The target is a peptidase from Bacillaceae.

Target sequence: MARKTSSEVTIVTYDFVTREEIAKKFLAFEFHNMPYRLYVPEGYDPSISYPLVLFLHGGGERGNDNQKQLLAYDGAVIWASPENQAKNPAFVLAPQARNQYNGGFGITRNTENMIDLARVFEFSNDLGKAYDILQKVTQEYNIDHNRLYSTGLSQGGYGTFHLNNAYPDLFAAMVPIAGGGNPETVHVLKDKPIWAFHAEDDAVIPVSQTRNAIEVIKKAGGNPLYTEYPAELGYNHGSWVPAYNNKDMIEWMFKQVKR

Starting binder sequence: MKNFNLTEEQRQVFADFFGIPIEDLTDEDVEESFEIYAEYQRALGGDENISDEELFKKFYSMAQFPVAVKKARGEEGVKATIQDFLF

Backbone model:
């Protein structure tokens, strides 16, 4: 028992009961065979324009239960917490990618369910569906198109880079965590407000996947923010825990306004 | 060919990772998964010359993460392969 205390990995801040209580406040929908959850700010007034946070989950939350993307980690529910909603009333949109060979918001798998190293940075079909859902939601509610924010973890961290790379004028800011961006193309993000996060000791996705994207953006003349957690802190692949609890990041993101 | 000399603690972590009893864990289970892990890490990390010894330390560290995920989801004991947890 005592000799295994350093082997445990922290993947969440909120306990399951707390995540479940917040998640119950999300509405459940489906569009073009993709389920999604949507948090509508309490007391929504259609005469007021609200910001929106798009959250893209990781590879392990793929499926069709319309639940795991909210419950596995903090990355969707943190934005809908009472504390954060009191400070920044906002929509929170959390689509769920399919569990199939070409599913997911980032790195996809081939027809043999193996990661396809030749297509690591491919814009996936499911990411396109997430884009369609975002467009649908922003037309159904009074959402401020100059305050759309994108964030994601793991595969969703790749998806956050890929979505902004494909639509560089869409989001006011991006927060990719434990993911990566295509070093051949991310130069187009030089003027994008970015705060990226990764752990040095991430044993699932090498830290170079974020480092390389950030360096390309810097060389293109950009000023990206990047927080790298040192290995001594032991976050491993769970760097989204300290990232989503970083109050400076949350405040920074909601201050970003496109134009 | 590679001898990793697993401790009993390491064997338990890999057994938990695969979702099998420790008495069913074979050296081949660990070695086959390590080879897949190493291929992906060399490709994604950009260091083709990183040693197997250094990569095995990362592989062991990686194995602990899916164990924590299974625990958080109530999926302890669910059988899995390395492919279920890569990305």

All structures and binding effects described here are computed predictions, not experimental measurements.

## Trial 1

Q: Binder Y40 packs against target I115 and L117, and the backbone of G45 hydrogen-bonds to target S208. What do Y40H and G45T do?

A: Predicted affinity falls sharply, so the parent sequence, the best design so far, stays. H40 only grazes I115, and T45 rests on target P206 as the backbone bonds to S208 disappear. The smaller, more polar histidine may cover this hydrophobic patch poorly.

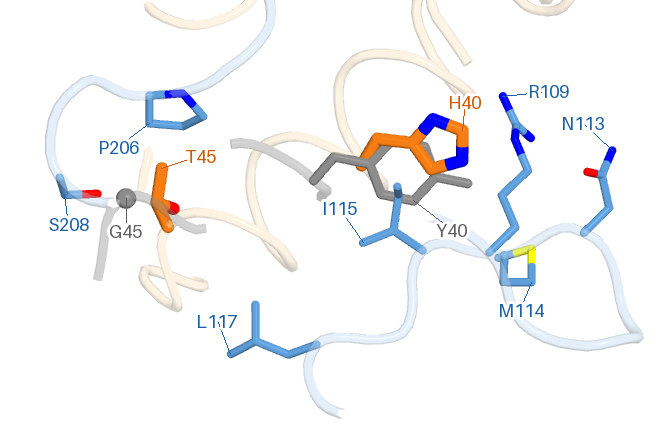
Y40H and G45T near target I115, L117, P206 and S208, with old side chains gray, new ones orange and target residues blue. Only one of the repeated predictions is pictured each time, with dashes for its possible hydrogen bonds; the text counts only contacts that most of the models share.

## Trial 2

Q: Binder F65 lies against target V9, I11, H237 and W240. What if G45T is paired with F65W?

A: The pair is expected to enhance affinity, and both enter the parent sequence. W65 keeps those neighbors and adds target G238, while T45 again trades S208 for P206. The broader ring probably fills its site better, though neither substitution is tested alone.

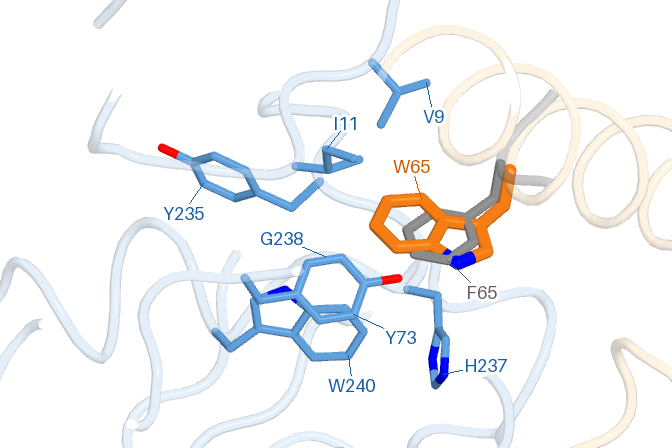
F65W among target V9, I11, H237, G238 and W240.

## Trial 3

Q: Binder A43 packs on target L117, and F85 brushes target V204. How do A43I and F85Q fare?

A: They are predicted to be damaging and are dropped. I43 still meets L117, while polar Q85 finds no steady partner. Either a bulkier position 43 or the lost aromatic ring could be responsible.

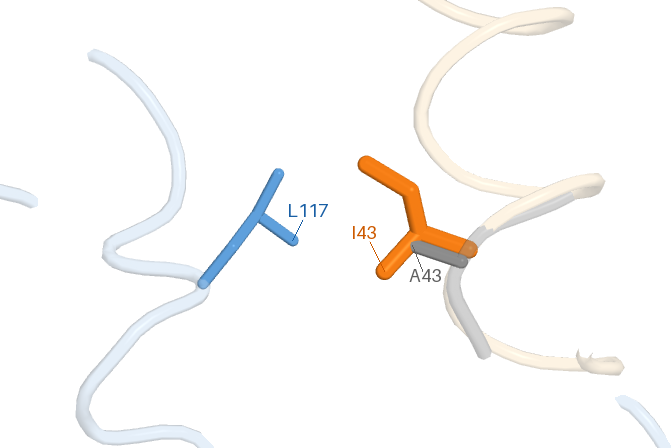
A43I beside target L117.

## Trial 4

Q: Binder Y37 hydrogen-bonds to the backbone of target A203, and E39 sits at the edge of target L117. What follows from Y37R and E39R?

A: Predicted affinity falls steeply, and the parent sequence stands. No reliable binding pose emerges, so new contacts cannot be read. Long, charged arginine may be a poor stand-in for a ring that holds its hydroxyl in place.

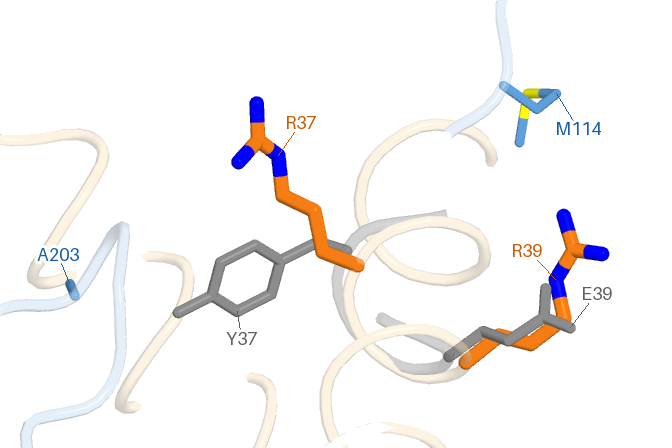
Y37R and E39R laid onto the parent's pose, near target M114 and A203.

## Trial 5

Q: Binder E39 and A43 adjoin target L117, and binder A72 touches target I11. What is the effect of E39N, A43T and A72E?

A: The set is predicted to be tolerated, with no clear gain, and is not kept. N39 reaches target M114, T43 adds D116, and E72 adds V12. Binder V69 and F87 lose contact with target I11 and Q155, respectively, so gains and losses may cancel.

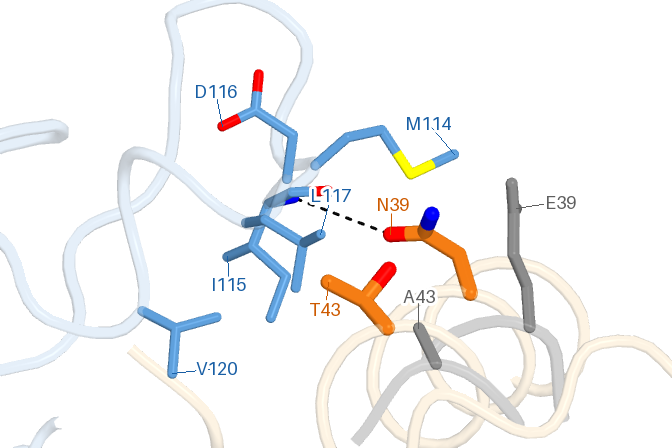
A43T and E39N near target M114, D116 and L117.

## Trial 6

Q: Binder W65 sits among target I11, H237 and W240, and F87 among target I107, I115, Q155, V204 and I205. What happens with W65S and F87K?

A: These substitutions are expected to reduce affinity and are discarded. The pose shifts, S65 scarcely reaches target N236, and K87 has no stable contact. A small polar group and a charged chain probably cannot replace the rings' nonpolar surface.

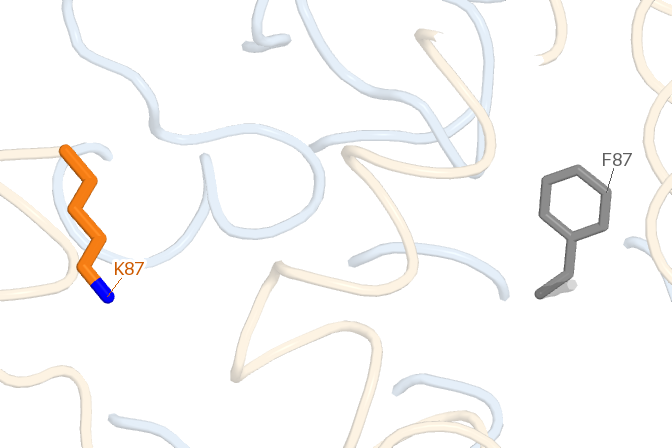
F87K with the old binder laid onto the new pose, and no target residue near enough to draw.

## Trial 7

Q: Binder A43 touches target L117, K58 skims target A203, and R73 forms a salt bridge with target E61. What comes of A43S, K58R and R73E?

A: Predicted affinity falls, leaving the parent sequence unchanged. S43 and R58 keep the old contacts, but E73 loses its partner. Reversing the charge opposite acidic E61 is a plausible cause.

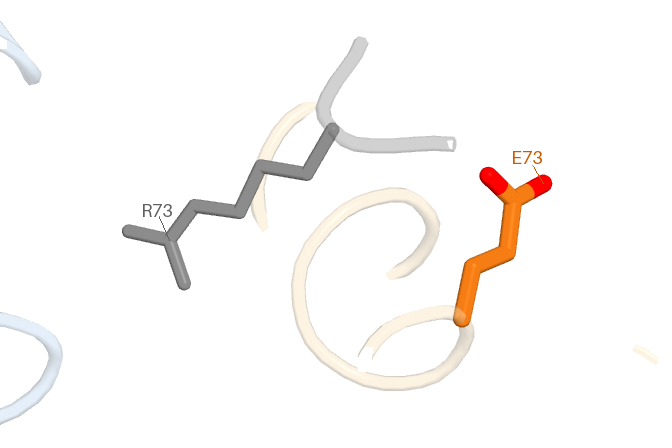
R73E with the old binder laid onto the new pose, and no target residue within drawing range.

## Trial 8

Q: Binder Y40 and F87 both lean on target I115, with L117 and I205 among their other partners. How does the design respond to Y40R and F87A?

A: The pair is predicted to be severely damaging and is set aside. The binder has no dependable pose. Adding charge at one hydrophobic patch while stripping a ring from another probably removes too much packing.

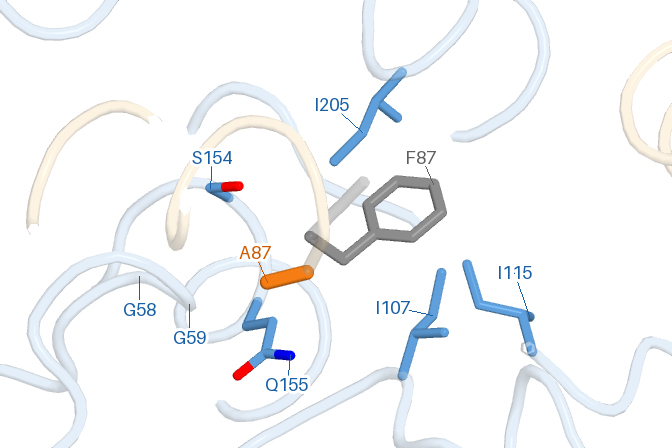
F87A laid onto the parent's pose, near target I107, I115, Q155 and I205.

## Trial 9

Q: Binder Y40 covers target I115 and L117, K58 grazes target A203, and W65 adjoins target W240. What do Y40H, K58G and W65S bring?

A: Together they are expected to reduce affinity, and none is kept. H40 retains both partners this time, so histidine can reach that patch, and G58 still grazes A203. S65 packs only on target N236, again suggesting that this site needs a large side chain.

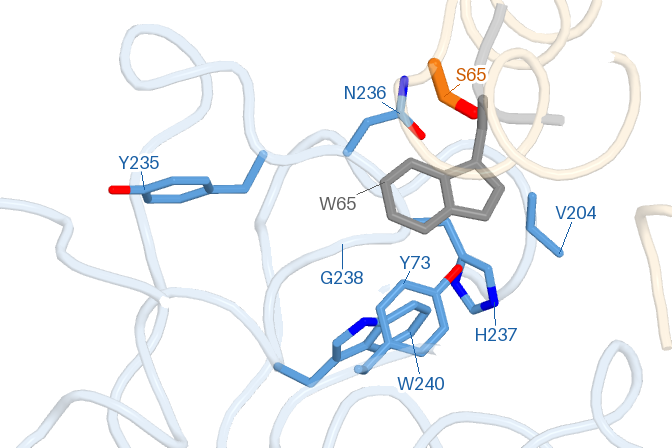
W65S near target N236, H237, G238 and W240.

## Trial 10

Q: Binder Y37 and Q83 hydrogen-bond to target A203 and R109, respectively, and L86 packs on target I115. Where do Y37I, Q83N and L86A lead?

A: Predicted affinity falls a long way, and the parent sequence remains. In a shifted pose, I37 merely packs on A203, N83 adds a bond to target N113, and the A86 backbone bonds to target S154 and H237. These gains apparently cannot offset the bonds lost by binder Y37 and S61, the latter to target N236.

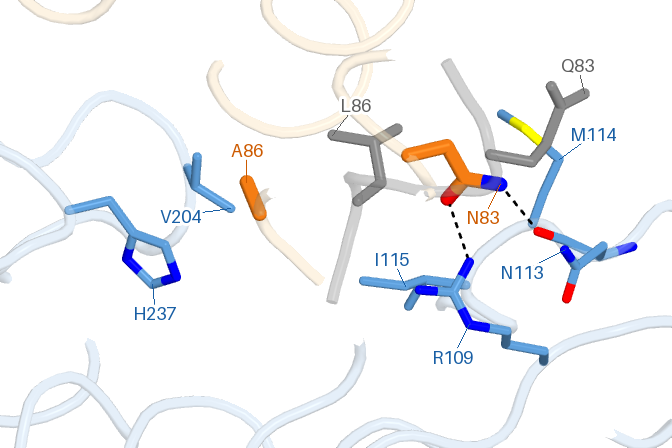
Q83N and L86A near target R109, N113, I115 and H237.

## Trial 11

Q: Binder Q41 hydrogen-bonds to the backbone of target V204, A43 meets target L117, and M62 packs on target A203 and V204. What about Q41W, A43V and M62A?

A: Predicted affinity rises, and all three join the parent sequence. W41 lies on A203 and target P206, V43 keeps L117, and A62 keeps A203. Binder Y40, W65 and L86 now reach V204. Trading a hydrogen bond for nonpolar packing may suit this loop, with the shorter A62 making room, but the credit cannot be divided.

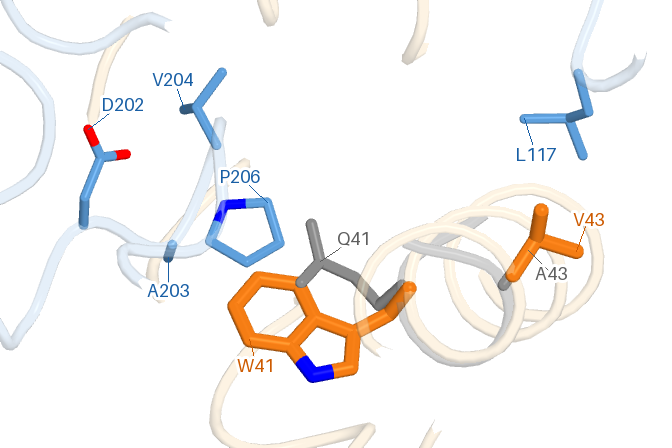
Q41W and A43V near target L117, A203, V204 and P206.

## Trial 12

Q: Binder E39 now packs on target L117, and V69 on target I11. What results from E39Y and V69Y?

A: The change is predicted to be damaging and is not adopted. Y39 stays on L117, but Y69 leaves I11 for target Y73, and binder W65 loses target V9 and V204. The added bulk may unseat the neighboring tryptophan.

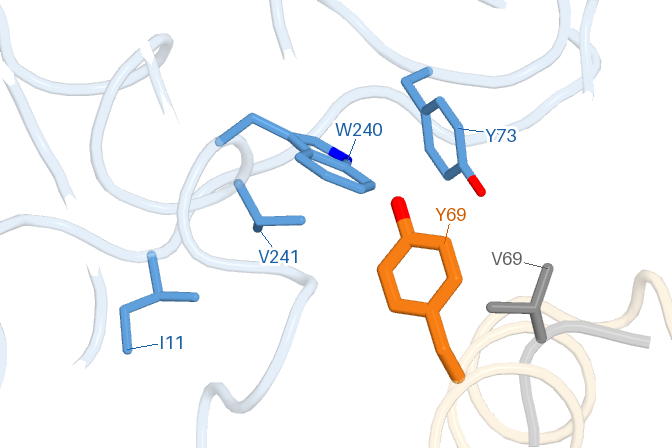
V69Y near target I11, Y73 and W240.

## Trial 13

Q: Binder Q83 bonds through its backbone to target R109, while F87 packs on target I107, I115, Q155 and I205 and makes backbone bonds with G59 and G60. How do Q83I and F87N compare?

A: Predicted affinity holds about level, so the parent sequence is retained. I83 and N87 only brush target I115 and G60, respectively. A new salt bridge from binder D84 to target R62 may compensate, which suggests that the tail can bind in more than one way.

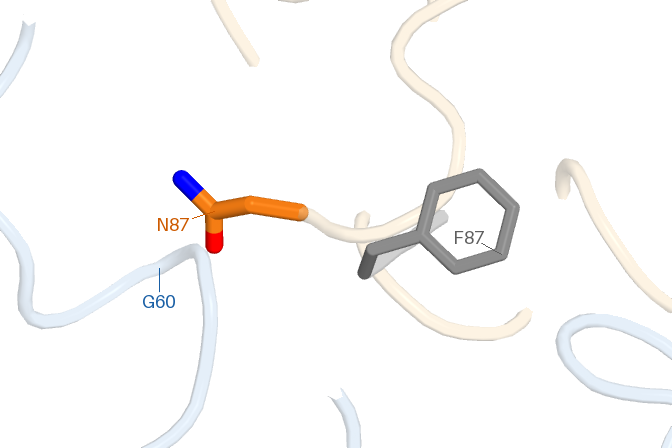
F87N near target G60, with the old binder laid onto the new pose.

## Trial 14

Q: Neither binder D52 nor A80 makes steady contact with the target. What do D52E and A80T do?

A: They are predicted to be advantageous, and both pass into the parent sequence. Neither new residue gains a steady contact. Binder F85 now packs on target V204 as Y40 and L86 leave it, but the contacts do not explain the gain.

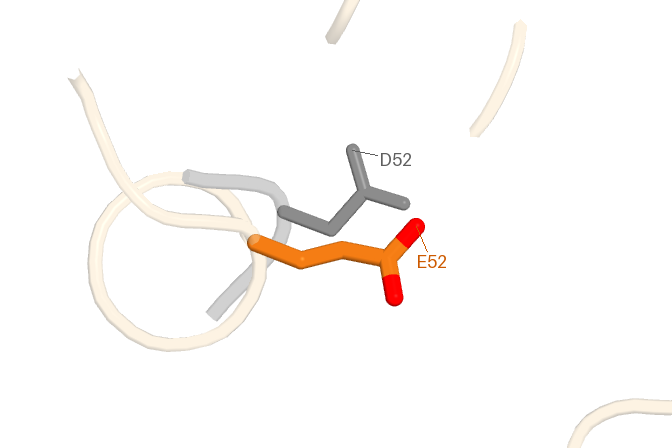
D52E, with no target residue close enough to draw.

## Trial 15

Q: Binder L44 packs on target P206 and Q209, and A62 on target A203. What happens with L44M and A62I?

A: The pair is expected to reduce affinity greatly and is dropped. M44 keeps the same partners and I62 adds target V204, but binder S61 loses its backbone bond to target N236. Branched isoleucine may crowd this spot, although flexible M44 could also contribute.

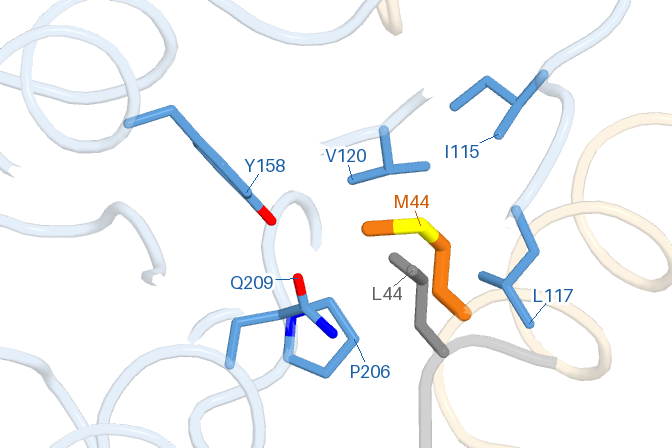
L44M near target L117, P206 and Q209.

## Trial 16

Q: Binder Y37 bonds to the backbone of target A203, and F87 now nestles among target G106, T108, V120, Q155, Y158 and I205. What is the effect of Y37I and F87L?

A: Predicted affinity falls heavily, and the parent sequence stays. I37 has no lasting contact, and L87 leaves the pocket for target R109. Every trial replacing Y37 brings a large predicted loss, which points to the tyrosine, though it is never changed alone.

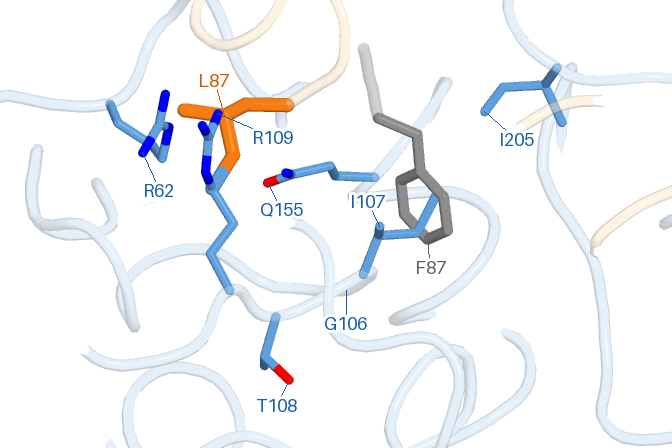
F87L near target G106, T108, R109, Q155 and I205.

## The resulting design

The best design comes from trial 14 and carries Q41W, A43V, G45T, D52E, M62A, F65W and A80T. Its predicted affinity is far above that of the start, and its interface is modelled with confidence.

Final binder sequence: MKNFNLTEEQRQVFADFFGIPIEDLTDEDVEESFEIYAEYWRVLTGDENISEEELFKKFYSAAQWPVAVKKARGEEGVKTTIQDFLF

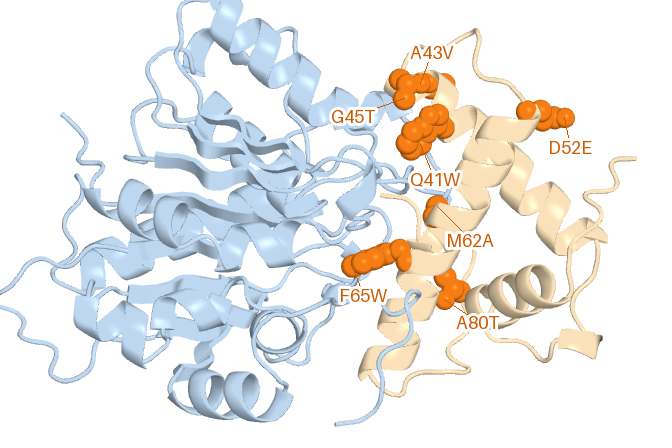
The final complex, with the target pale blue, the binder pale orange and side chains that differ from the start as orange spheres.

## What the target wants

The predictions favor nonpolar cover for target A203 to P206 and L117, with hydrogen bonds to the exposed backbone. The binder's second helix supplies this through tyrosines at 37 and 40, tryptophan at 41, leucine at 44 and compact side chains at 43 and 45.

In the third helix, they favor serine at 61 for target N236, a small residue at 62, a large aromatic at 65 against target I11, H237 and W240, and a positive charge at 73 opposite target E61. Phenylalanine at 87 suits the pocket by target Q155 and I205, although one variant with asparagine is tolerated.

They disfavor replacing Y37 or Y40, shrinking W65, adding bulk at 62 or 69, and making 73 acidic. Since substitutions always come in groups, each preference remains an inference.